# Minibinder mutations against a DUF2750 domain-containing protein

The target is a DUF2750 domain-containing protein from Bacteroidota.

Target sequence: MNLKEKENIIKLEPFKRYQYFIKKIADFEELWTIVNENGDYAISEVDDHSLISFWTAEEFILSNLDKGWENYRPLKICLEDLENELFKIIASENYLVNVFPINGKSGFVVSLEEFRRDLNEELDKIQ

Starting minibinder: NPATPEEAIAALRELLELSKDNGPASVRLKIGIRQLEAGATEVELEKSPDGRFVTVVWKLDGEDRRLEYDFKADRVYLNY

Structure prediction before any mutation:
Amino acid sequence: MNLKEKENIIKLEPFKRYQYFIKKIADFEELWTIVNENGDYAISEVDDHSLISFWTAEEFILSNLDKGWENYRPLKICLEDLENELFKIIASENYLVNVFPINGKSGFVVSLEEFRRDLNEELDKIQ
Amino acid sequence: NPATPEEAIAALRELLELSKDNGPASVRLKIGIRQLEAGATEVELEKSPDGRFVTVVWKLDGEDRRLEYDFKADRVYLNY
Repeated sequence: MNLKEKENIIKLEPFKRYQYFIKKIADFEELWTIVNENGDYAISEVDDHSLISFWTAEEFILSNLDKGWENYRPLKICLEDLENELFKIIASENYLVNVFPINGKSGFVVSLEEFRRDLNEELDKIQ
Repeated sequence: NPATPEEAIAALRELLELSKDNGPASVRLKIGIRQLEAGATEVELEKSPDGRFVTVVWKLDGEDRRLEYDFKADRVYLNY
């Protein structure tokens, strides 16, 4: 990804970054999150809500490893593992999905149901 | 329409009560409320004539920010 393209994506409104995210992960069949040393997913909190965060590429994560996440590292997830394993964890833990947080700000937050629906709609378009 | 931060916060808290079973909407409403409490200025509150939208606009940290609640889509857009 070139520098101009990255800068344009970072400046998008959260919902626009979410739409970009959906298109990219459907096309490339991979996404990224962060995990600790033990492989536990990084979970953030907004009051009584627990959120798991996702990005399209490692380079967007590295700009977000700030205070509180120093011992976390990027983890690539293929779309197959997302659908077969991670969705079950998100459902059982009642996590919300926080898409593409950047610059210390929250991303676009969706439920698992919304995320699955939007992803499936995009996958149908690609075929 | 110009509004005080307190008027906008009250509107968002009312929407939050309606959204207690909608996690994503609740999170975005709570973030908006926190920003309004953190010293927001130039606050505007608008309710569309058809009752479909409630929109709050404010300035914080030198940036324009916007929250829109869409009753038909049952979704909240928070742009900042």

All structures and binding effects here, however plausible, are computed and not measured.

## Candidate 1: Y80L

Y80L, at the binder's C-terminus, is predicted to be damaging relative to the starting design. It trades an aromatic ring and its hydroxyl for an aliphatic side chain. Neither design docks convincingly, so contacts cannot explain the decline. The starting design remains the running best.

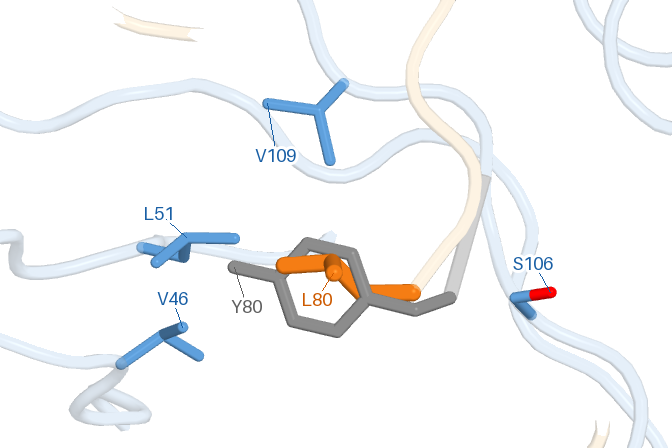
Y80L near target V46, L51, S106 and V109, with the old binder overlaid on the new pose and the old side chain in gray, the new in orange and target residues in blue. Only one of the repeated predictions is pictured each time, with dashes for its possible hydrogen bonds; the text counts only contacts that most of the models share.

## Candidate 2: Y77R

Placing a positive charge in the binder's fourth strand with Y77R is also predicted to be damaging. The binding position is uncertain with either residue, leaving no specific interaction to blame. Y77 stays.

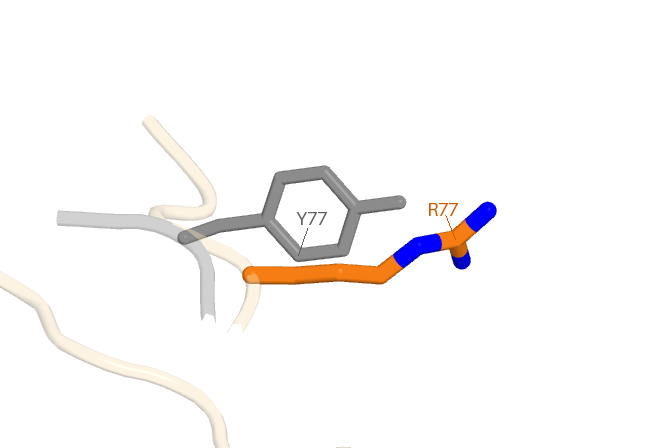
Y77R, with the old binder overlaid on the new pose and no target residue near enough to draw.

## Candidate 3: R75L

R75L, in the same strand, is predicted to be tolerated, with essentially no change. The starting design offers no reliable contacts for R75, and the uncharged leucine finds no consistent partner on the target. The mutation is not carried forward.

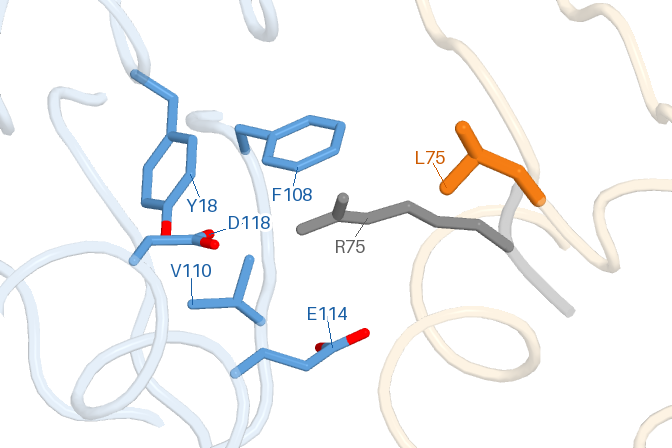
R75L with target Y18, F108, V110, E114 and D118.

## Candidate 4: V27F

In the binder's second helix, V27F is predicted to be advantageous. Where the valine design has no dependable placement, F27 rests against target V46, H49, L51, S106 and V109. This patch is largely hydrophobic, and the ring probably covers surface that a short valine cannot reach, giving the helix an anchor. The V27F design becomes the running best.

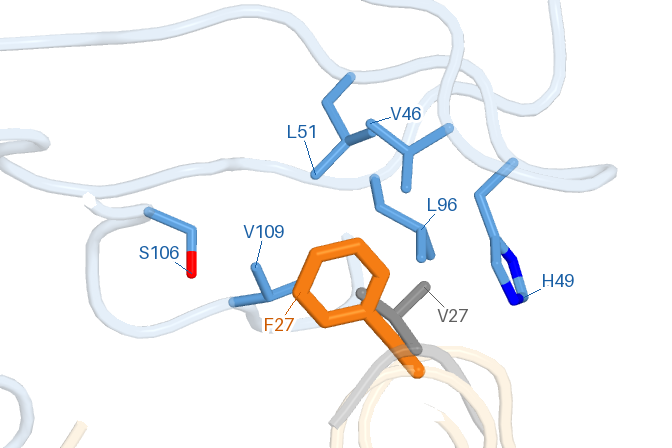
V27F with target V46, H49, L51, L96, S106 and V109.

## Candidate 5: I31V

Against the new running best, I31V is predicted to be damaging. Binder I31, a helical turn beyond F27, only grazes target S106, and the shorter valine makes no lasting contact. Elsewhere, binder R28 gains a hydrogen bond to the backbone of target G107, while binder R75 stops resting against target F108. Removing a methyl group may shift the fit enough to outweigh the new bond. I31 is retained.

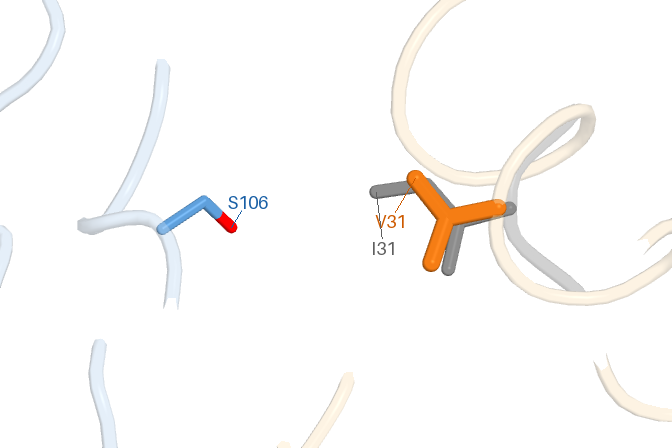
I31V with target S106.

## Candidate 6: V57A

The prediction for V57A, in the binder's second strand, is that it is damaging. V57 has no regular target partner, yet with alanine the docking becomes uncertain. Interface contacts do not explain this, although losing a β-branched residue could weaken the binder's own sheet. V57 stays.

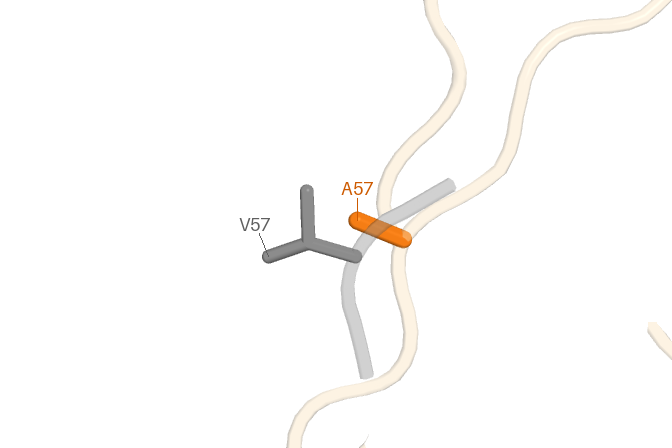
V57A, with no target residue close enough to show.

## Candidate 7: Y69F

Removing a hydroxyl from the binder's third strand with Y69F is predicted to be damaging. Neither ring engages the target consistently, so the contacts leave the cause open. The running best keeps Y69.

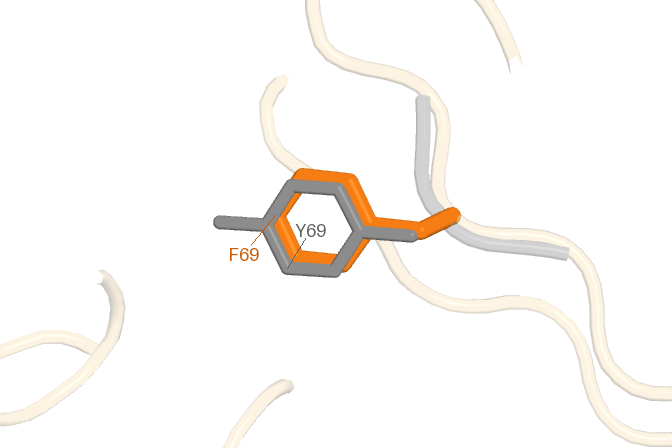
Y69F, with no target residue in drawing range.

## Candidate 8: F27K

F27K is predicted to be severely damaging. The binder loses the ring that covers target V46, H49, L51, S106 and V109, and no longer settles into a credible position. Lysine is long, but it is narrow and charged, and probably costly to bury here. Together with the valine result, this suggests that the site needs both bulk and hydrophobicity. F27 stays.

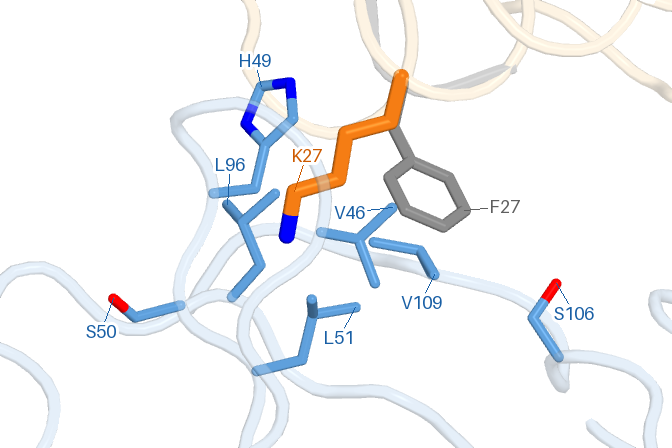
F27K overlaid on the earlier design's pose, with target V46, H49, S50, L51, L96, S106 and V109.

## Candidate 9: K30L

K30L, also in the second helix, is predicted to be strongly damaging. Binder K30 forms a salt bridge with target D48 and a hydrogen bond with H49, at the polar rim of the patch under F27. Leucine can supply neither, which likely explains why the modelled complex becomes unreliable. The mutation is dropped.

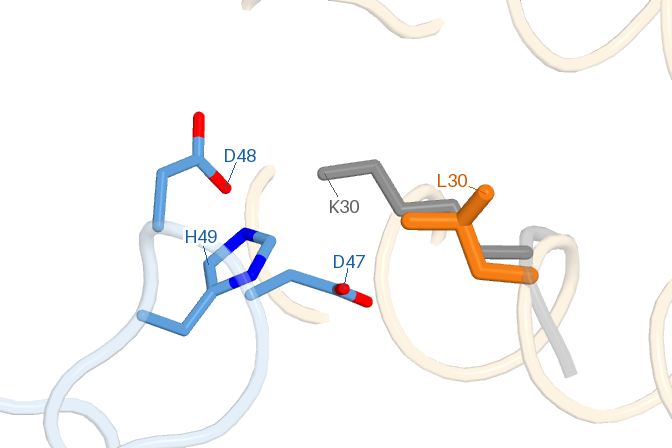
K30L with target D47, D48 and H49.

## Candidate 10: R34G

A heavily damaging effect is predicted for R34G. Binder R34 pairs with D47 in a target loop, and the glycine variant has no well-defined docking. Glycine removes the charge and also tends to destabilize helices, so either effect could contribute. R34 is kept.

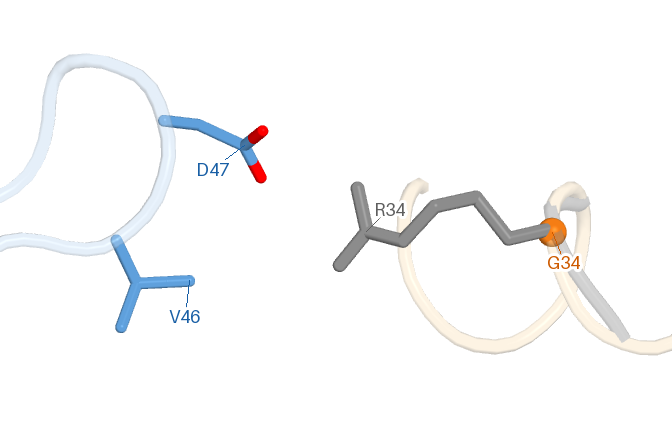
R34G overlaid on the earlier design's pose, with target V46 and D47.

## Candidate 11: K30A

K30A is predicted to be damaging, though less so than K30L. Alanine likewise cannot bond to target D48 or H49, and the placement is again uncertain. Both replacements suit a helix, so the missing amino group is the likely common cause. Leucine may pay extra for bringing nonpolar bulk to a charged rim. K30 remains.

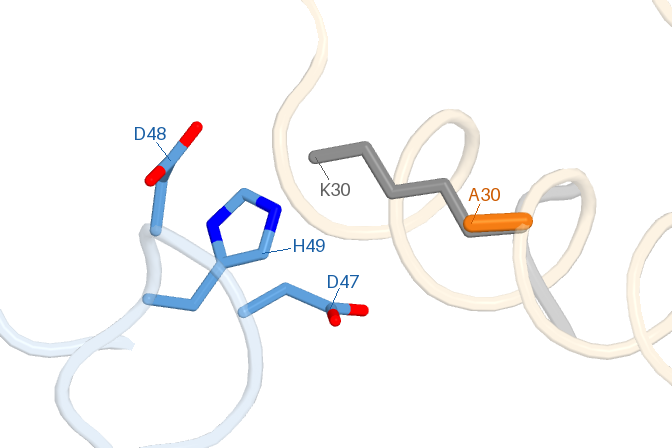
K30A with target D47, D48 and H49.

## Candidate 12: V76I

In the binder's fourth strand, V76I is predicted to be severely damaging. V76 only brushes target F108, while the isoleucine variant cannot be placed reliably. So marginal a contact does not account for the size of the effect, though the extra methyl group might crowd the binder's own packing. V76 stays.

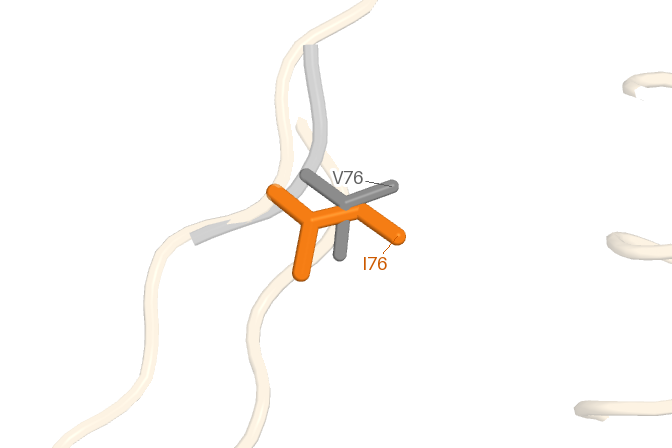
V76I, with no target residue near enough to appear.

## Candidate 13: P24W

P24W, early in the second helix, is predicted to be very damaging. Binder P24 nestles against target L96, V109, V110 and S111, and with tryptophan the model loses its clear binding position. The indole is probably too large for a spot that proline fits closely, and proline's rigidity may also help to start the helix. P24 is retained.

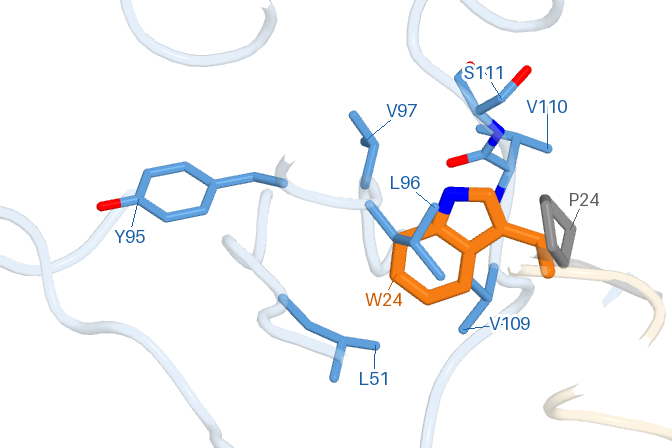
P24W overlaid on the earlier design's pose, with target L51, Y95, L96, V97, V109, V110 and S111.

## Candidate 14: R75I

R75I is predicted to be strongly damaging. In the running best, binder R75 leans on target F108 and forms salt bridges with E114 and D118, despite the like charge of nearby R117. Isoleucine cannot pair with those acids, and the docking becomes doubtful.

The tolerated R75L also removes the charge, but from the starting design, which has no settled interface. The arginine plausibly matters only once F27 holds the binder in place, although the different shapes of leucine and isoleucine could contribute too. R75 stays.

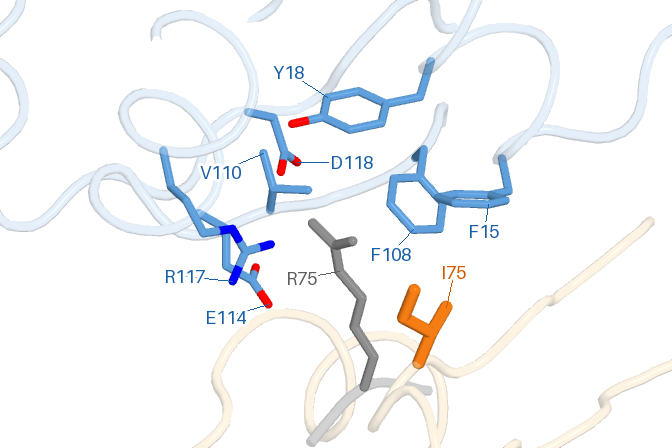
R75I with target F15, Y18, F108, V110, E114, R117 and D118.

## Candidate 15: Y77M

The predicted effect of Y77M is severely damaging. Binder Y77 lies against target F15 and F108, whereas the methionine variant yields no trustworthy complex. Flexible methionine probably cannot replace a flat ring against these aromatic side chains. The earlier decline with arginine fits this preference, though it comes without reliable contacts. Y77 is kept.

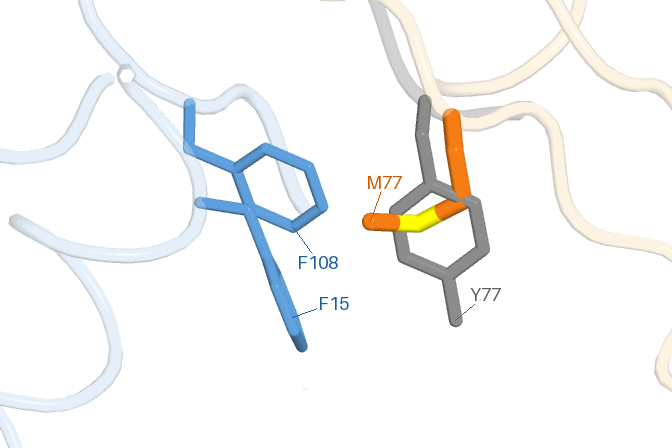
Y77M with target F15 and F108.

## Candidate 16: R28Q

R28Q, beside F27 in the second helix, is predicted to be highly advantageous. Binder R28 lies against target F108 and hydrogen-bonds to the backbone of V109. Q28 keeps a bond to that backbone and rests on V109 in place of F108. A shorter, neutral amide may satisfy the exposed strand without the cost of partly burying a charge.

The binder's C-terminal end also gains contacts. N79 meets target P14, and Y80 hydrogen-bonds through its own backbone to target K105 and also bonds to the backbone of S106. These changes suggest a closer overall fit. The mutation joins V27F in the running best.

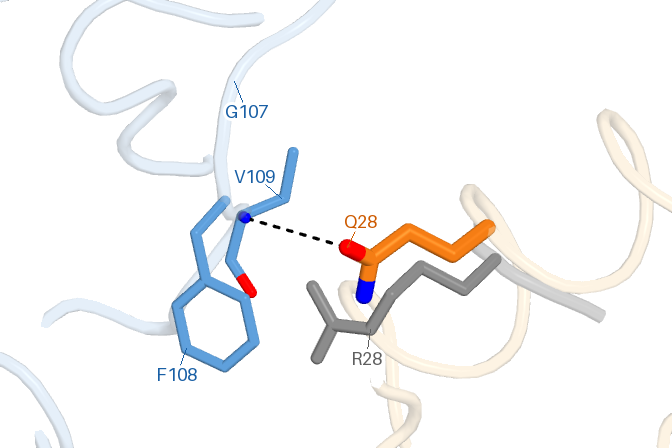
R28Q with target G107, F108 and V109.

## The resulting design

The best design overall carries V27F and R28Q. It is predicted to be far better than the starting design, and its interface is modelled with confidence.

Final minibinder: NPATPEEAIAALRELLELSKDNGPASFQLKIGIRQLEAGATEVELEKSPDGRFVTVVWKLDGEDRRLEYDFKADRVYLNY

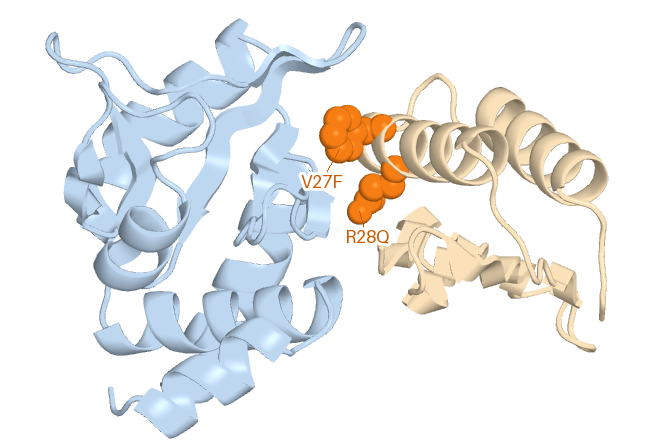
The whole final complex, with the target in pale blue, the binder in pale orange and the side chains changed by V27F and R28Q as orange spheres.

## What this target wants from a binder

Along the binder's second helix, the predictions favor a large hydrophobic ring at 27, over target V46, L51 and V109, and compact proline at 24. They favor a neutral amide at 28 for the target's V109 backbone, with positive side chains at 30 and 34 facing target D48 and D47.

On the binder's fourth strand, they favor arginine at 75 for target E114 and D118, and an aromatic ring at 77 against target F15 and F108. Binder N79 and Y80 extend the modelled interface to target E13, P14, K105 and S106. Binder E63 also pairs with target K105, although the like charge of binder R65 sits nearby, and neither position is tested.

The predictions argue against a small or charged residue at 27, great bulk at 24, and removing the charges at 30, 34 or 75 from the docked binder. They also favor keeping binder I31, V57, Y69 and V76, where even modest mutations are predicted to be damaging despite little or no direct contact with the target.